# Side-chain swaps in a minibinder against a DUF4168 protein

The starting design was a 64-residue, three-helix minibinder that laid its first helix across a DUF4168 domain-containing protein from Cyanophyceae. All structures and binding effects here are computed estimates that would need testing in the lab.

Target: MPTRLTLTLLLLLTCLHRPAWGQATPSDDRIQRYALIVLELEPIRQAHLEEARRLLGTVNTSGNLCGERNLPTPVQTVCSRYFEKSQRLVEQRGLTIQEFNIITTQAQQDPNLSKRIQEAMLRQRKGF

Starting binder: MKYTEEERKEIKEVFKIMISIFSFFGLMSDVGKNNEAFYESLDDENQELFIEAMEDFKEEYKKK

This is the structural model for those sequences.
């Protein structure tokens, strides 16, 4: 086979390494930690969102206000505190921020992972 | 109906949290294909509760 076919195989392996590590599904233990973190983050998120809304006045927010650009400085400060508290909680529960964000992104693209997360959250809320 | 009223309340609350974190609101706007697949994977009662959670989520943001 020509040398060009060999180079093509190497490029394909390099591409597979990148997509492969981004496509691994989380273990049940990671999902349980993720679900606990998400449940514990919710009251923290609501409190910071309410403070941000007061600073902006009456606003319709898309649900991820702190991800928006060109926020007023007081709102940026609220969002920084939220992110600092969120990072602390994630690490206290045994995930890195990178692991947490990867699972969030994967769940948006994988309905089976979303169902596993839902089930884990329900188990932790009693009544299931 | 498979769920008690208490269970239905808990399922709705979990869906609202998931909508908040996972941007399932995008089901209505931009990256909704996988979110639609999740919704369609649910049984009838969970689909009803998901829609109710979506409506509750939207109302909470509209009132402000």
């Amino acid at each position: 086979m020509p040398t060009r076919l060999t180079l093509t195989l190497l490029l394909l392996l390099t591409c597979l390494h990148r997509p492969a590590w981004g496509q691994a599904t989380p273990s049940d233990d990671r999902i349980q930690r993720y679900a606990l973190i998400v449940l514990e983050l919710e009251p923290i998120r609501q409190a910071h969102l309410e403070e941000a809304r007061r600073l902006l006045g009456t606003v319709n927010t898309s649900g991820n206000l702190c991800g928006e650009r060109n926020l007023p400085t007081p709102v940026q400060t609220v969002c920084s505190r939220y992110f600092e508290k969120s990072q602390r909680l994630v690490e206290q529960r045994g995930l890195t921020i990178q692991e947490f964000n990867i699972i969030t992104t994967q769940a948006q693209q994988d309905p089976n992972l979303s169902k596993r997360i839902q089930e884990a959250m329900l188990r932790q809320r009693k009544g299931f | 109906m498979k769920y008690t009223e208490e269970e239905r309340k808990e399922i709705k609350e979990v869906f609202k949290i998931m909508i908040s974190i996972f941007s399932f609101f995008g089901l209505m706007s931009d990256v909704g294909k996988n979110n639609e697949a999740f919704y369609e994977s649910l049984d009838d009662e969970n689909q009803e509760l998901f829609i109710e959670a979506m409506e509750d989520f939207k109302e909470e943001y509209k009132k402000k």

On helix 1, binder I11, V14, F15 and M18 covered a target patch made up of S114, Q118, M121 and L122, while binder F22 nestled against target Y34, T104, A107 and Q108. Binder E10 formed a salt bridge with target R125. From helix 2, F38 rested against target P111, S114 and K115, and from helix 3, Y61 reached target R45, L49 and R53.

Each variant was compared with the baseline, meaning the best design up to that point. Swaps always refer to the binder.

## L27G and E60M

With L27G and E60M, the interface was predicted to bind better. Loop residue L27 had made no lasting contact, and the glycine only grazed target N64. On helix 3, M60 brushed target R53, as the glutamate had, and also target T61, while binder Y61 picked up target S62. These light contacts do not single out either swap. Both went into the baseline.

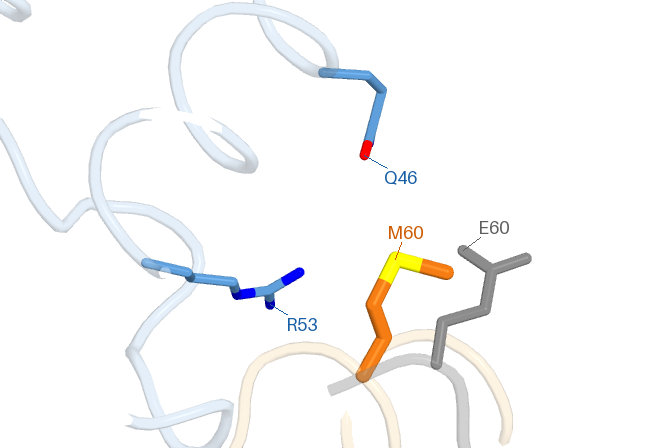
E60M near target Q46 and R53, with the old side chain gray, the new one orange and target residues blue. Each close-up shows one of several predicted models, with close polar atoms joined by dashes; some don't hold up in repeat predictions, and the text doesn't count them.

## G27A

Introduced into the binder, G27A left the predicted affinity about the same. The faint touch on target N64 disappeared, suggesting that neither it nor glycine's extra flexibility was essential. The baseline kept G27.

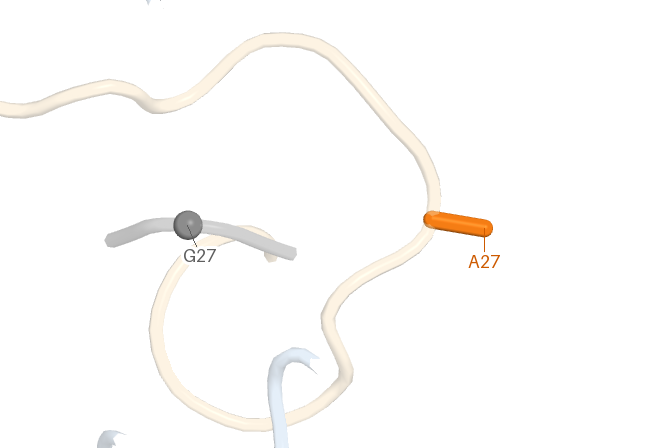
G27A, with the old binder laid onto the new pose and no target residue close enough to draw.

## M18N

In the M18N variant, predicted recognition of the target was far poorer. Methionine had stretched from helix 1 across target S114, Q118 and M121, whereas asparagine only skimmed the last two. Binder F38 and Y61 lost contacts too. A short, polar amide probably could not fill the space occupied by the long, greasy side chain, and M18 stayed.

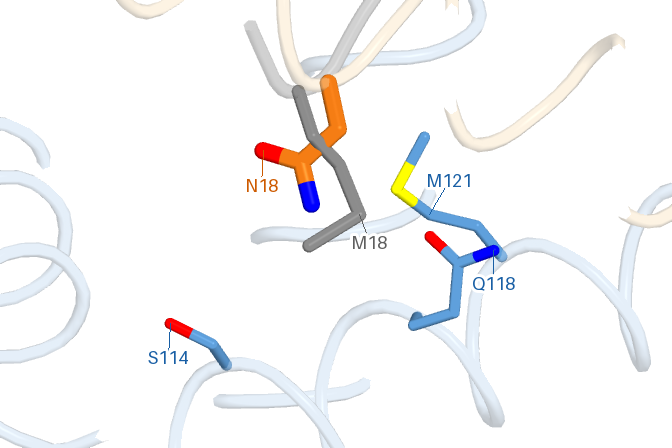
M18N with target S114, Q118 and M121.

## M18L, S20G, G26K and M60F

Combining M18L, S20G, G26K and M60F brought a predicted loss of affinity. Leucine held target Q118 and M121 but no longer reached S114, and G20 gave up serine's hydrogen bond to target R45. K26 made only glancing contacts, although F60 gained target Q46 and a backbone hydrogen bond to R53. The blame could not be assigned to one swap, and none was kept.

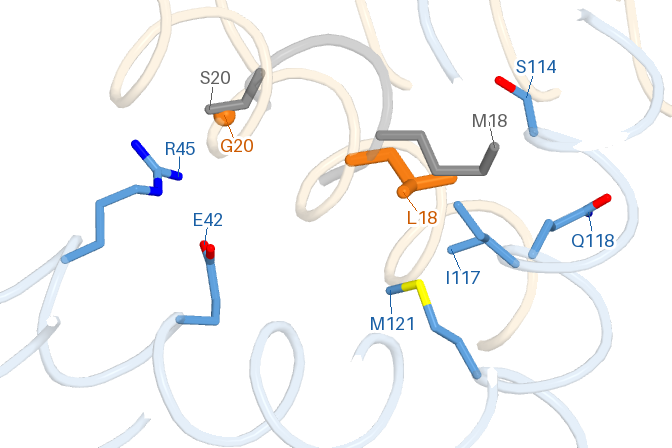
M18L and S20G among target E42, R45, S114, Q118 and M121.

## V14W

V14W was computed to be strongly unfavorable. Valine had fitted against target Q118, M121 and L122 in the middle of the helix 1 face. With tryptophan there, the binder could not be placed reliably, so its new contacts are unknown. The likely reading is that the indole was too large for the site. V14 remained.

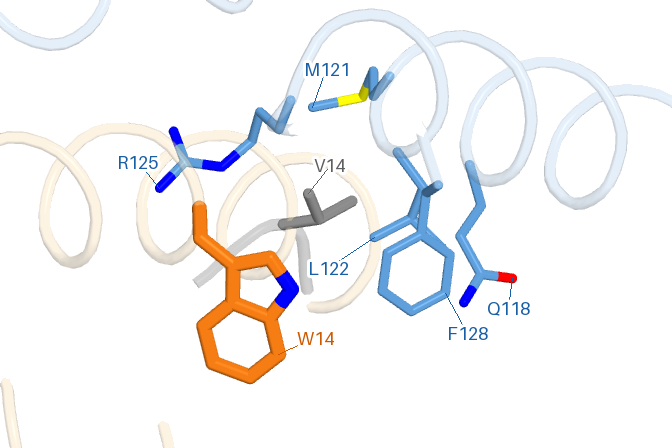
V14W laid onto the earlier design's pose, beside target Q118, M121, L122 and R125.

## E7Y and A37N

E7Y with A37N likely left complex formation unaffected. Y7 on helix 1 still leaned on target F128, and N37 on helix 2 still met target P111. Nearby contacts were traded, with binder I11 leaving target F128 and binder S41 finding target P111. An aromatic partner for F128 brought no evident benefit in this pairing, and the baseline stood.

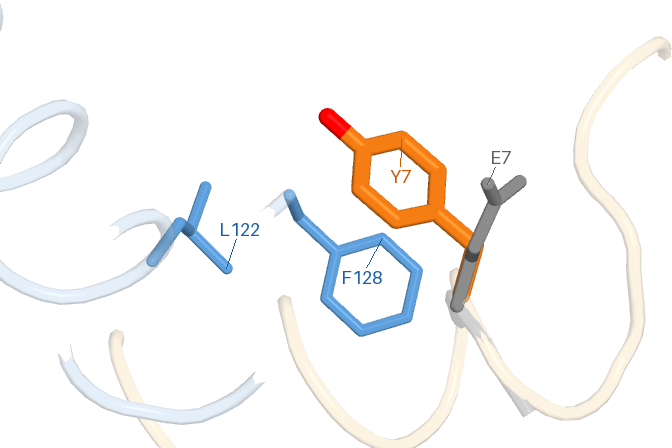
E7Y beside target L122 and F128.

## K16R

For the K16R variant, the model indicated better binding. The helix 1 lysine had had no regular partner, but arginine formed a salt bridge with target E42. Its longer reach and broad guanidinium group plausibly made that pairing possible, outweighing the nearby positive charge of target R45. Binder M60 also settled against target Q46. R16 was carried forward.

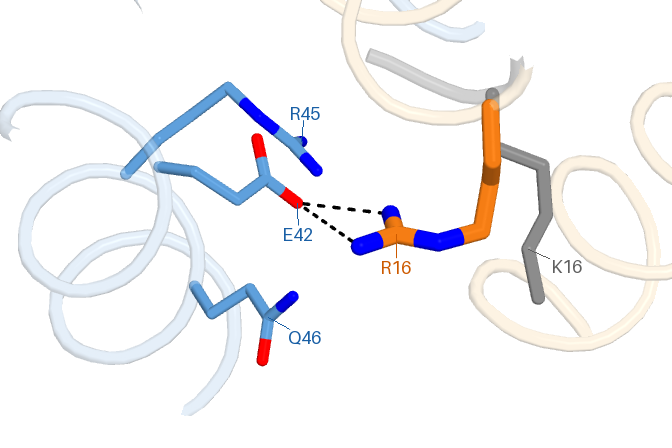
K16R with target E42, R45 and Q46.

## I11T, E13N, I21M and G27Q

Introduced together, I11T, E13N, I21M and G27Q compromised the predicted affinity. Isoleucine 11 had covered target L122 and F128, while the smaller, more polar threonine just brushed Q118 and L122. Position 13 stayed marginal, M21 kept target V38 while exchanging F100 for Y34, and Q27 gained a hydrogen bond to target N64. Lost hydrophobic cover at position 11 is a plausible but untested cause. The set was dropped.

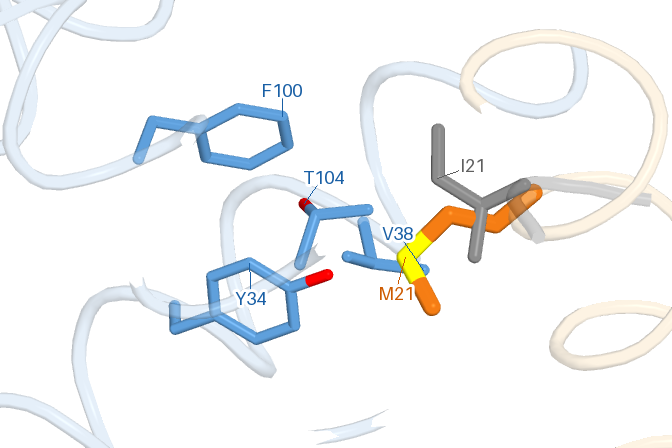
I21M among target Y34, V38, F100 and T104.

## G27L and M60Y

With G27L and M60Y, modelled recognition fell below the baseline. The restored leucine now lay against target Q108. Tyrosine hydrogen-bonded to target R53 but lacked methionine's contact with Q46. Either swap could have been responsible, so G27 and M60 both stayed.

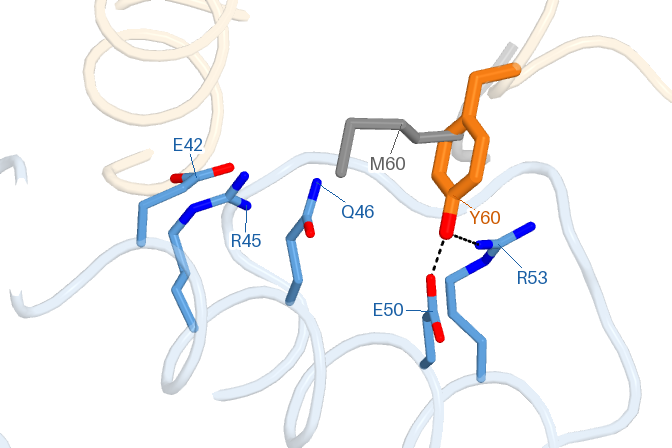
M60Y near target R45, Q46, E50 and R53.

## E7Q, F38Y, S41D and F57A

The variant carrying E7Q, F38Y, S41D and F57A came out at predicted parity. Q7 kept target F128 and added a hydrogen bond to the backbone of G127. Y38 retained target S114 and K115 and also reached P111, which D41 let go. A57 lost a faint touch on target G63. Gains and losses may have cancelled, and nothing was adopted.

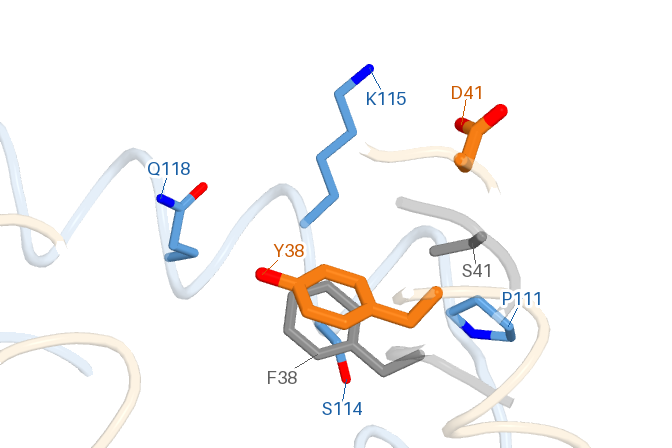
F38Y and S41D by target P111, S114, K115 and Q118.

## K63R

K63R had essentially no computed effect. The lysine, in the binder's tail, had only grazed target R53, and arginine found no lasting partner. Exchanging one positive residue for another at the fringe apparently mattered little, so K63 remained.

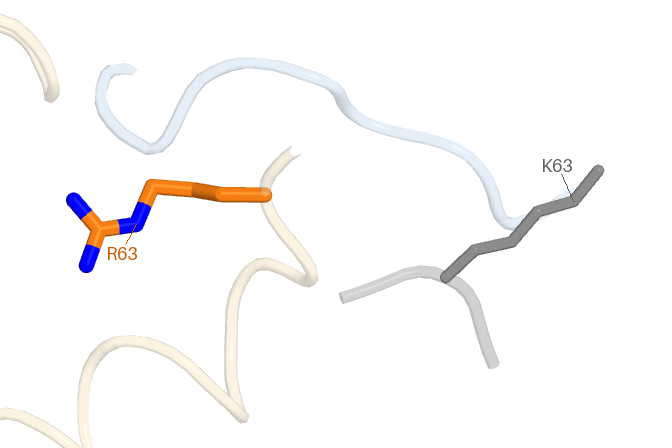
K63R, with the old binder laid onto the new pose and no target residue near enough to show.

## R16A and F22K

R16A with F22K was predicted to strongly disfavor complex formation. Alanine erased the salt bridge to target E42. Lysine kept only target Q108, losing phenylalanine's contacts with T104 and A107 and its backbone hydrogen bond to Q108. A flexible, charged chain is probably a poor substitute for a flat ring here, but the two losses were not separated. Neither swap was kept.

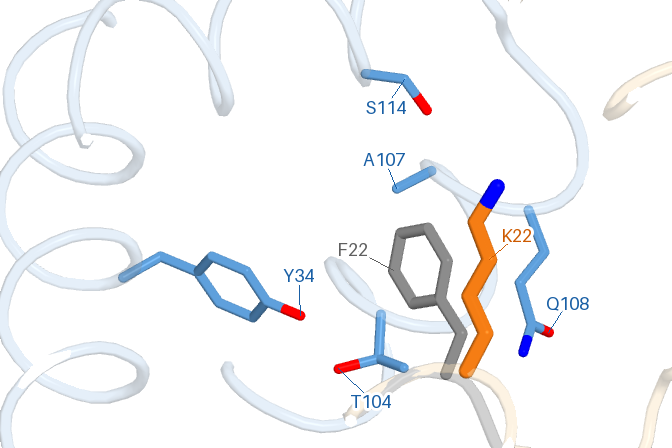
F22K with target Y34, T104, A107 and Q108.

## E10K and F15K

With E10K and F15K, the interface was expected to bind far worse. Reversing the charge at position 10 broke the salt bridge to target R125, leaving K10 against F128. K15 still met target Q118, but the binder shifted, and its F38 came away from target S114 and K115. Two new lysines likely suited this already basic stretch of the target poorly. The baseline was unchanged.

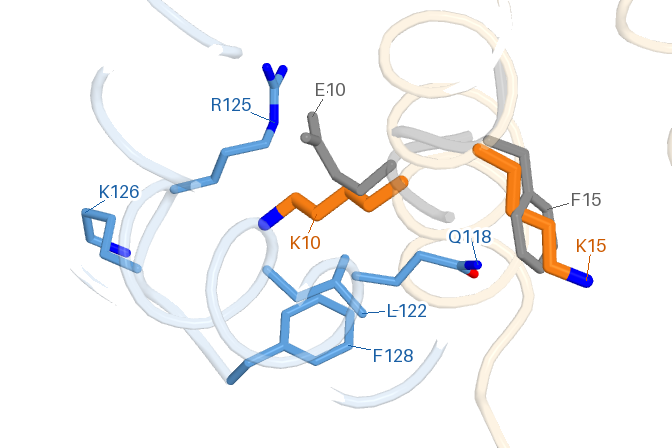
E10K and F15K facing target Q118, L122, R125, K126 and F128.

## A37D and Y61L

Introducing A37D and Y61L roughly conserved the predicted affinity. D37 had a looser hold on target P111. L61 lost tyrosine's hydrogen bond to target R45 and its contact with L49, lying instead along the target loop at T61, S62 and G63. Binder S23 gained a hydrogen bond to that loop's backbone. The tyrosine thus seemed replaceable, although neither swap was adopted.

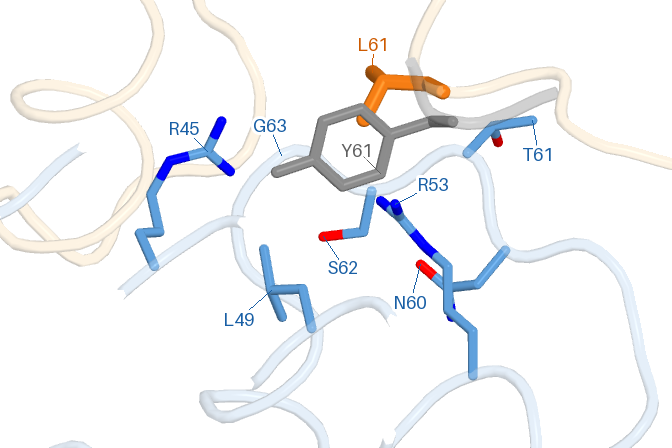
Y61L with target R45, L49, T61, S62 and G63.

## K63Y

In the K63Y variant, computed recognition about equalled the baseline. A light touch on target R53 became a light touch on V59, and contacts shuffled around binder F24 and F25. As with arginine, this tail position appeared to contribute little, and lysine stayed.

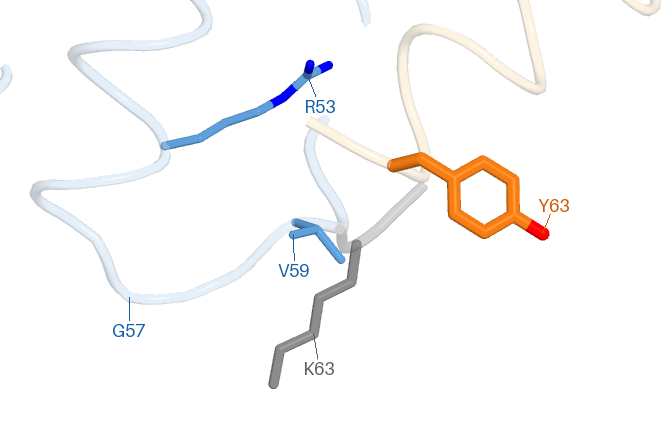
K63Y near target R53, G57 and V59.

## S29E and I51D

S29E with I51D gave a predicted gain in affinity. Neither loop position 29 nor helix 3 position 51 held a contact with the target before or after, so the contacts do not explain the result. Added negative charge might complement the target's basic residues from a distance, but that is speculation. Both swaps joined the baseline.

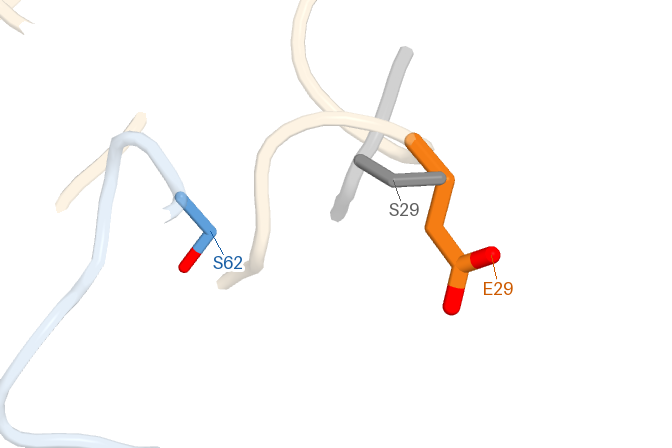
S29E with target S62.

## G26K

G26K alone was modelled as unfavorable. The loop glycine had brushed target N64, while lysine engaged nothing, and binder N34 and S41 lost their contacts with target Q108 and P111. The loop may need glycine's backbone freedom, or may tolerate positive charge poorly. This swap could also have contributed to the earlier loss in combination with M18L, S20G and M60F. G26 was retained.

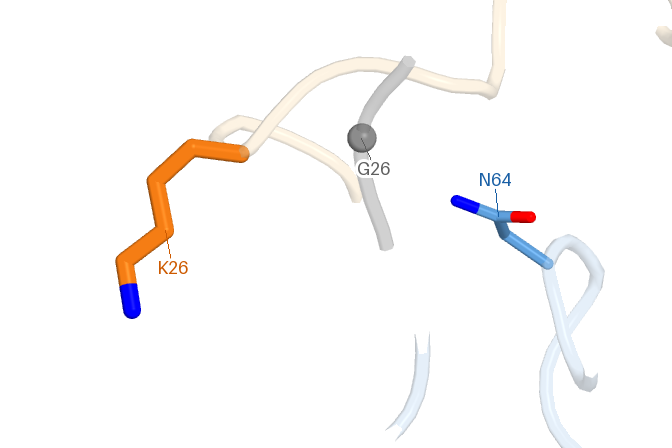
G26K near target N64.

## I21A, F24G, N34K and Y61F

Together, I21A, F24G, N34K and Y61F likely favored complex formation. A21 kept target V38 but released F100, G24 gave up target Y82 and F83, and K34 met target Q108 as asparagine had. F61 retained only target L49, and both binder positions 20 and 61 lost their hydrogen bonds to target R45.

On the other side, binder I17 gained target V38, and R16 no longer sat close to the like charge of target R45. Smaller side chains may have let the binder settle more comfortably, but no single swap can take the credit. All four were kept.

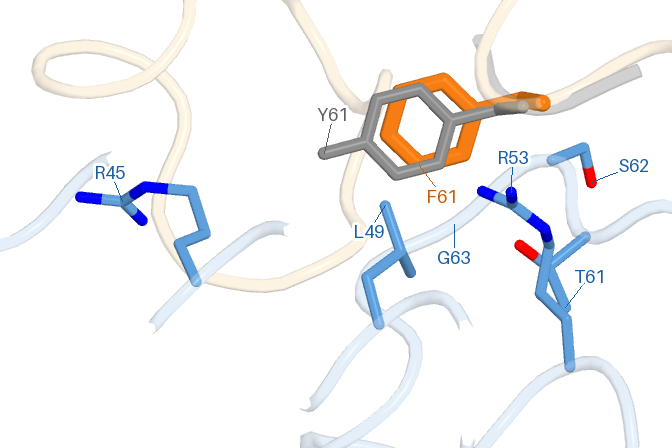
Y61F with target R45, L49, R53 and the T61 to G63 loop.

## What the target wants from a binder

That last variant was the best overall, with a confidently modelled interface and far better predicted binding than the start. It carried K16R, I21A, F24G, L27G, S29E, N34K, I51D, E60M and Y61F.

Final binder: MKYTEEERKEIKEVFRIMISAFSGFGGMEDVGKKNEAFYESLDDENQELFDEAMEDFKEMFKKK

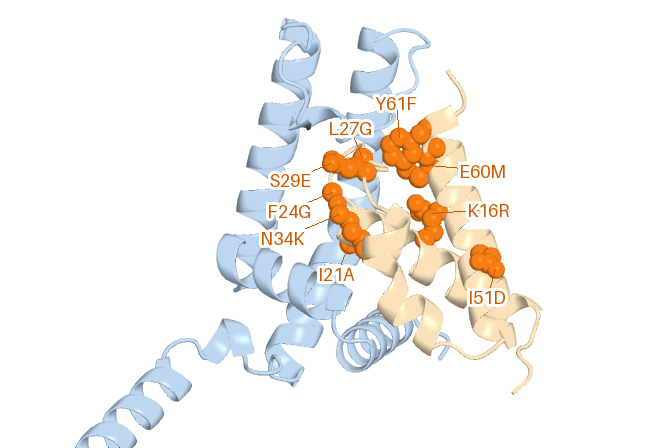
The whole final complex, with the target pale blue, the binder pale orange and side chains that differ from the start as orange spheres.

The predictions favor a hydrophobic helix 1 face against target Q118, M121 and L122, with a compact valine at binder position 14 and a long methionine at 18 as the best-supported choices. I11, F15 and F22 also look worth keeping, though they were only changed in combinations. Around that face, the models favor an arginine at 16 for target E42 and an acid at 10 for target R125.

Further support came from binder F25, which ended up among target R45, H48, L49, C66 and Y82 but was never swapped. An aromatic at binder 38 covered target S114 and K115, M60 met target Q46 and R53, and F61 met target L49. Small residues at 21 and 24 and acids at 29 and 51 were favored as parts of sets, while positions 7, 37 and 63 appeared tolerant.

The predictions argue most directly against a bulky ring at 14, a short polar residue at 18 and lysine at 26. Lysines at 10, 15 and 22 and aromatics at 60 also appeared only in variants predicted to bind worse, although none was tested alone.